Design review of a minibinder against mouse alpha-2-HS-glycoprotein

The binder covered a surface made mostly of loops on a fetuin-A-type cystatin domain of mouse alpha-2-HS-glycoprotein. That surface comprised the basic N-terminal segment, a hydrophobic loop rich in proline, and a turn between two strands.

Target sequence: KLCPRCPLLTPFNDTNVVHTVNTALAAFNTQNNGTYFKLVEISRAQNVPLPVSTLVEFVIAATDCTAKEVTDPAKCNLLAEKQHGFCKANLMHNLGGEEVSVACKLF

Starting binder, 81 residues in three helices: DDEEDLEEMKEYVRELKEQIKKHPRPMKYERDRVMEMYRNIIEYLKEEIEEFKGSELEKEYKELYKMIKDLFADLLKKLDQ

Co-folded model of the target and the binder:
Amino acid sequence: KLCPRCPLLTPFNDTNVVHTVNTALAAFNTQNNGTYFKLVEISRAQNVPLPVSTLVEFVIAATDCTAKEVTDPAKCNLLAEKQHGFCKANLMHNLGGEEVSVACKLF
Amino acid sequence: DDEEDLEEMKEYVRELKEQIKKHPRPMKYERDRVMEMYRNIIEYLKEEIEEFKGSELEKEYKELYKMIKDLFADLLKKLDQ
């Protein structure tokens, strides 16, 4: 029997996965008015067919930039002191657009 | 259980109707995403209709199927403007 509400493991290079991680990280950096964080790696990714959504878990690390001052993220370097975060995010497609939720724990 | 699954689908359809009412111009919707949502819902409803053939649940799922077809037919027309 089909399980359309069940999460399905998805490759990390899937377009929806990459989009979800980028959207969630941007949202976290916007909410976090301090250090700017960059993606280190994706650790889990799943697509849900019904409702259409993408679940991701990923690791972030602090950079030498602040979120409000960053102009070119490529110039932000990961800090040697290596504050890291673990994030879980959900990007859901509904008829009004995309809705993202992200929660990160920092270490 | 079967009754909880039906109630969850009813709630989901209600939410979709409210989303369309709230956003009558679907400029935020991508056609590919709308088609994916439609295809996934219709495929699920077809399977439930066949599974519950001859029972009271069949009628309920058929009503949801018709509602979804009408809802997305109208939405897809708006996207093609």

All structures and binding effects described here were predicted by computation, and none was measured in a laboratory.

At the turn, target L95 lay among binder L16, Q19, I20, Y29, M37 and L75. The target loop from P49 to V52 met binder Y12, E36, M37, N40, I41 and Y44. At the N-terminal segment, target K1 and R5 formed salt bridges with binder E51 and E8, respectively. Each variant was made from, and compared with, the best design so far, called the reference. All edits were to the binder.

1. E48->Q was predicted to bind worse, and the starting design remained the reference. E48, in helix 2, had only grazed target K1. The edit removed a negative charge near a basic part of the target, which may have cost some attraction, but the variant could not be placed reliably enough to examine its contacts.

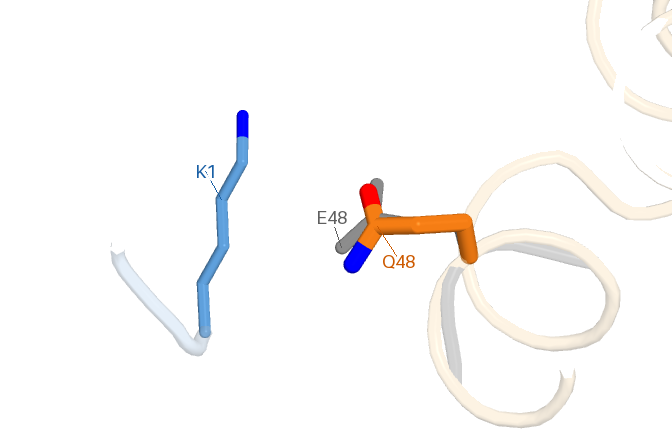
E48->Q near target K1, with the old binder laid onto the new pose, the old side chain in gray, the new one in orange and the target residue in blue. In every panel, a dashed line is a polar contact in that particular model; the description keeps to bonds found in a majority of the models.

2. E47->F came out slightly ahead in the prediction and became the reference. E47, in helix 2, had rested against target L2, whereas the phenylalanine made no consistent contact with the target in this model. The contacts did not explain the small gain.

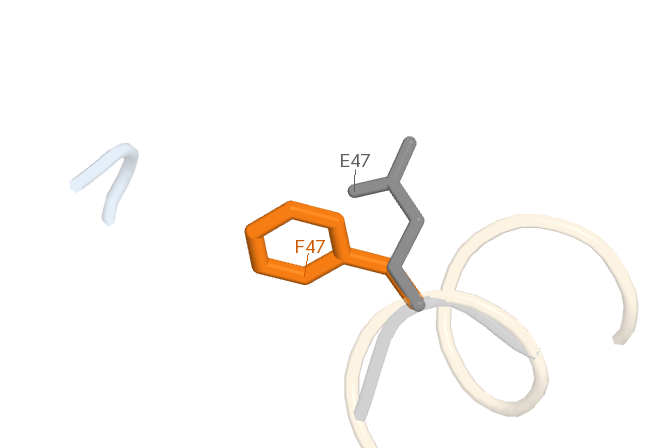
E47->F, with the old binder laid onto the new pose and no target residue close enough to be drawn.

3. E30->R + R33->K was predicted to bind better, and both helix 2 edits were carried forward. E30 had had no regular partner, but R30 hydrogen-bonded to the backbone of target N94 and lay against G97. K33 preserved the hydrogen bond to target N16 and the packing against H93 that R33 had made. Arginine is long and rich in hydrogen-bond donors, which suits the exposed carbonyls of a turn. R30 was therefore the likelier source of the gain, although neither edit was tested alone.

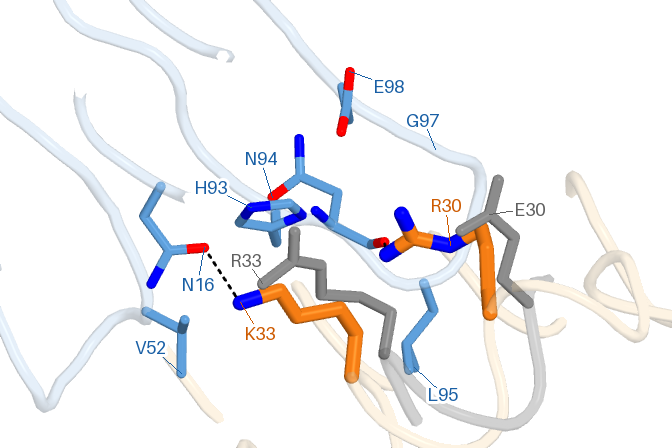
E30->R + R33->K, with target residues including N16, H93, N94 and G97.

4. N40->F was predicted to bind far worse and was dropped. N40, midway along helix 2, had sat against target P49 and hydrogen-bonded to its backbone. A phenyl ring cannot make that bond and needs more room, so either lost bonding or crowding could have been responsible. The variant's placement on the target was too uncertain to tell.

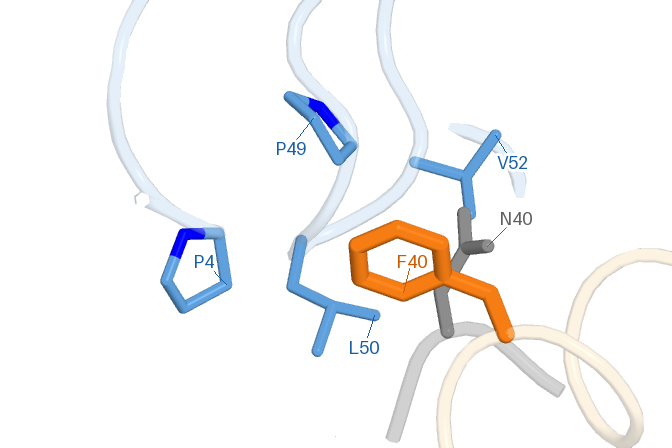
N40->F, with target P4, P49, L50 and V52.

5. For E36->Q + A73->G, the predicted effect was negative, and the reference stood. E36, in helix 2, had leaned on target V52, which Q36 only brushed. Position 73, in helix 3, had no lasting target contact before or after. Elsewhere, new packing appeared, including binder M9 against target L50, but binder R30 lost target N94 and G97, and binder H23 lost target G96. Glycine may have loosened its helix, though the two edits' effects could not be separated.

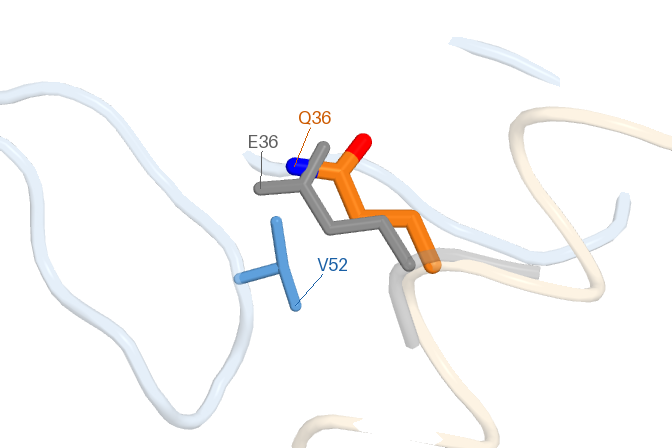
E36->Q beside target V52.

6. I20->V + E36->Q underperformed in silico and was not kept. Shortening I20 in helix 1 left it only marginally in touch with target L95, while Q36 this time retained the packing against target V52. Binder R30 again lost its bond to target N94, and binder Q19 and H23 lost packing at the turn. The edit shared with the previous variant cast suspicion on Q36, but it was never tested alone.

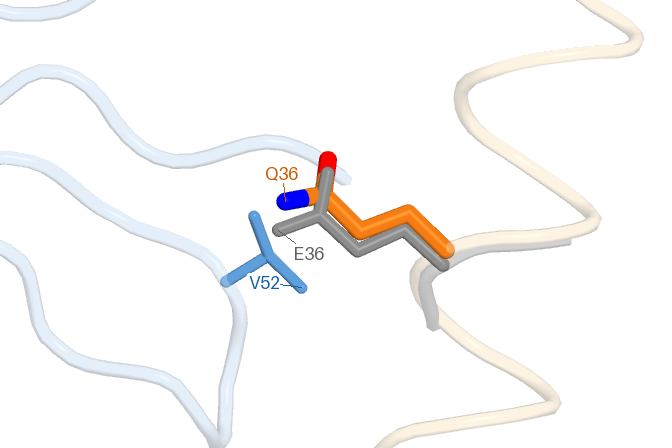
E36->Q, one of this variant's two edits, beside target V52.

7. L16->F + H23->Y came out behind in the prediction, leaving the reference unchanged. F16, in helix 1, met target L95 as the leucine had. Y23, in the following loop, kept the histidine's contact with target G96 and also reached L95. Despite some gains elsewhere, binder I20 and M37 both lost target L95, and binder K33 lost its bond to target N16. The two larger rings may have displaced side chains that already fitted around the target leucine.

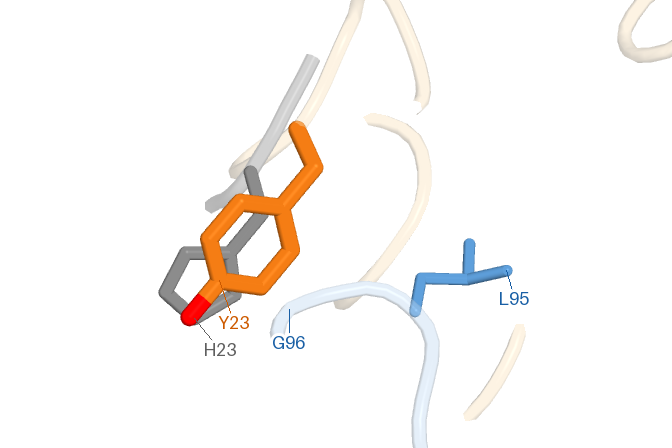
H23->Y, with target L95 and G96.

8. M37->N was predicted to bind about as well as the reference and was not adopted. M37, in helix 2, had spanned target V52, N94 and L95. The shorter asparagine kept L95 and hydrogen-bonded to the backbone of target H93, which may have offset the lost packing. The salt bridge to target R5 also passed from binder E8 to D5.

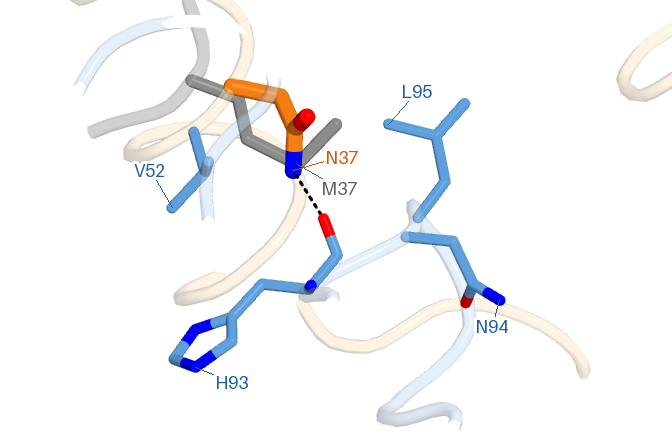
M37->N, with target V52, H93, N94 and L95.

9. V34->I was predicted to stabilize the complex slightly and became the reference. V34, in helix 2, had scarcely reached target L95, whereas isoleucine, one carbon larger, packed against it. This modest extension probably filled spare room around the leucine. Binder K33 lost its hydrogen bond to target N16, suggesting that this bond was dispensable.

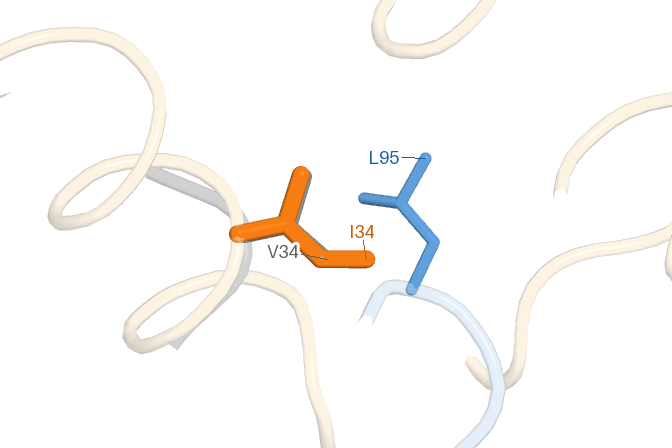
V34->I beside target L95.

10. F47->E, a return to the starting residue, was predicted to bind worse, so F47 stayed. In the reference, the ring had just grazed target L2. The glutamate made only faint contact with target K1, L2 and P4. Salt bridges appeared from binder D5 to target R5 and from binder E48 and E51 to target K1, while binder M37 lost target N94. The result agreed with variant 2, and again the contacts offered no clear reason. Extra salt bridges were evidently no guarantee of a better prediction.

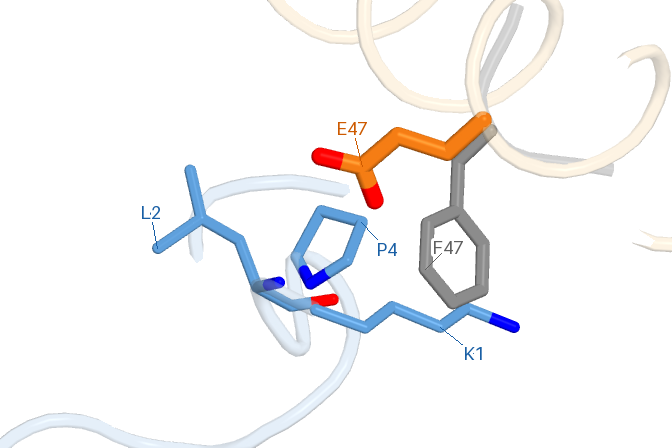
F47->E, with target K1, L2 and P4.

11. I20->V + I68->T outperformed the reference in silico, and both edits were carried forward. As in variant 6, V20 largely withdrew from target L95. Position 68, in helix 3, had no sustained target contact with either side chain. Elsewhere, binder M9 gained target L50, binder M27 gained target L95 and binder R30 hydrogen-bonded to target H93, while binder H23 lost target G96. The smaller side chains may have let the helices settle differently. Because V20 had also appeared in a losing pair and T68 was never tested alone, neither could be given the credit.

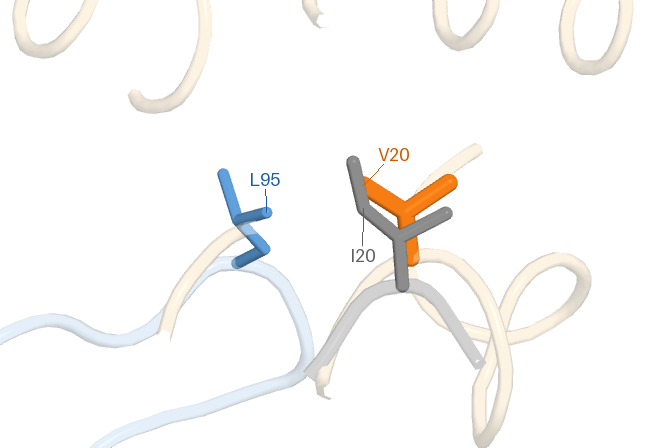
I20->V beside target L95.

12. Y44->W was predicted to destabilize the complex severely and was rejected. Y44, in helix 2, had bridged target P4 and R5 in the N-terminal segment and L50 in the hydrophobic loop. Tryptophan touched target L2, P4 and L50, and the binder shifted on the target. Binder D2 and D5 gained salt bridges to target K1, but the new M9, M27 and R30 contacts from variant 11 disappeared. The larger ring apparently could not fit without disturbing distant parts of the interface.

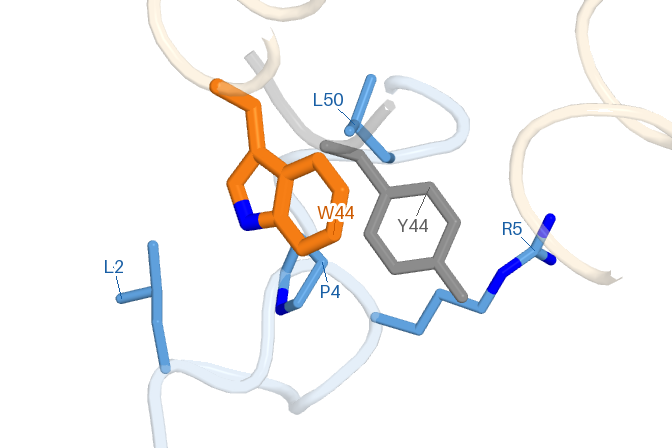
Y44->W, with target L2, P4, R5 and L50.

13. The predicted effect of R30->Y + F52->H, both in helix 2, was negative, and the reference held. R30 had hydrogen-bonded to target H93 and to the backbone of N94, L95 and G97. Tyrosine retained the bonds to H93 and G97 only, and binder M27 and F72 lost target L95. A single hydroxyl was probably a poor substitute for arginine's several donors. Neither residue at position 52 steadily touched the target, but an effect on the binder's fold could not be excluded.

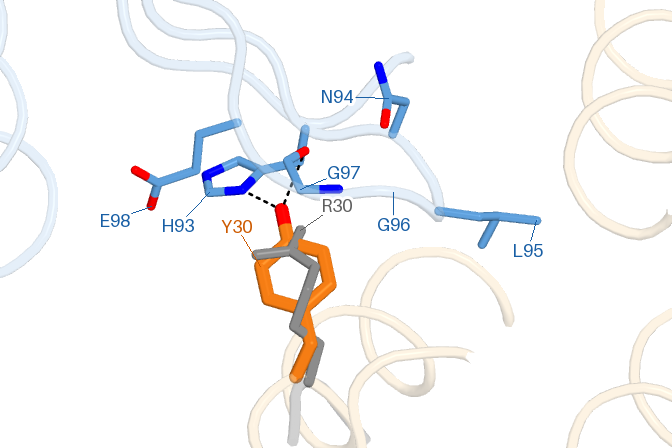
R30->Y, with target H93 through E98.

14. N40->V came out far behind in the prediction and was discarded. Valine lay against target P49 and L50 but could not make asparagine's hydrogen bond to the P49 backbone. Contacts were gained at target K1 and R5, while binder R30 lost its bonds to target H93 and G97 and binder E36 lost target V52. Since both a small and a large nonpolar residue had fared badly here, the missing hydrogen bond was a likelier explanation than bulk alone.

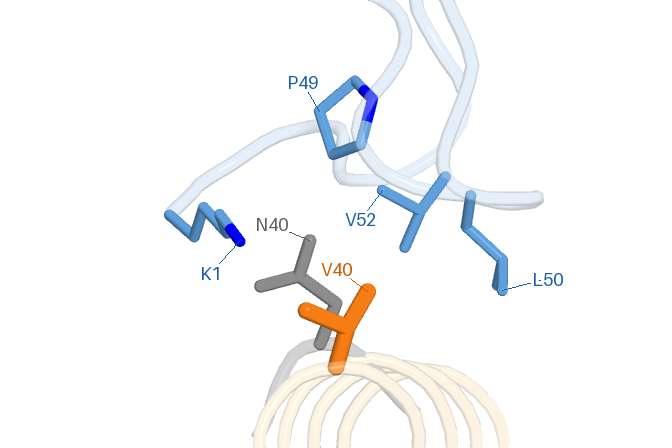
N40->V, with target K1, P49, L50 and V52.

The best design overall was variant 11, which carried I20->V + E30->R + R33->K + V34->I + E47->F + I68->T. It was predicted to bind far better than the starting design, with moderate confidence in its modelled interface.

Final sequence: DDEEDLEEMKEYVRELKEQVKKHPRPMKYRRDKIMEMYRNIIEYLKFEIEEFKGSELEKEYKELYKMTKDLFADLLKKLDQ

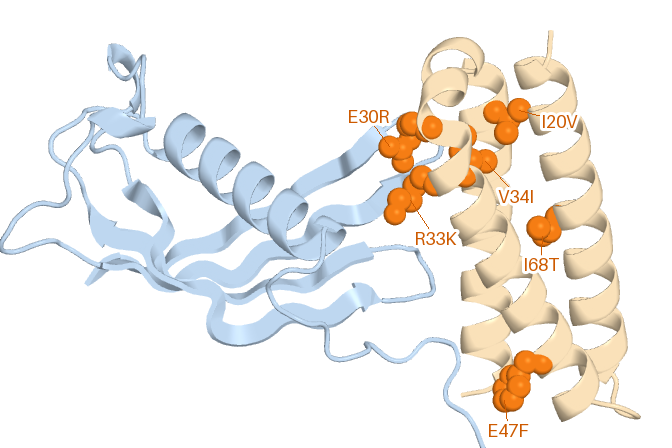
The whole final complex, with the target in pale blue, the binder in pale orange and the side chains that differ from the start as orange spheres.

At the turn, the predictions favored a close hydrophobic enclosure of target L95, formed by binder L16, M27, I34, M37, F72 and L75. A small enlargement at position 34 helped slightly, and asparagine was tolerated at 37. They also favored hydrogen-bonding partners for the turn's backbone, supplied by binder Q19 and R30, although the evidence for arginine came from paired edits.

At the hydrophobic loop, the predictions favored asparagine at binder position 40, bonded to the backbone of target P49, with binder M9, Y12 and I41 covering target L50. Toward the target's N-terminal segment, they preferred tyrosine to tryptophan at binder position 44 and phenylalanine to glutamate at 47, while binder E8 and E51 paired with target R5 and K1.

The clearest things to avoid were nonpolar replacements at 40 and tryptophan at 44. Larger rings at 16 and 23 together, and glutamine at 36, were disfavored on less direct evidence. Added salt bridges at the target's N-terminus did not rescue predicted binding in variants that lost contacts at the turn.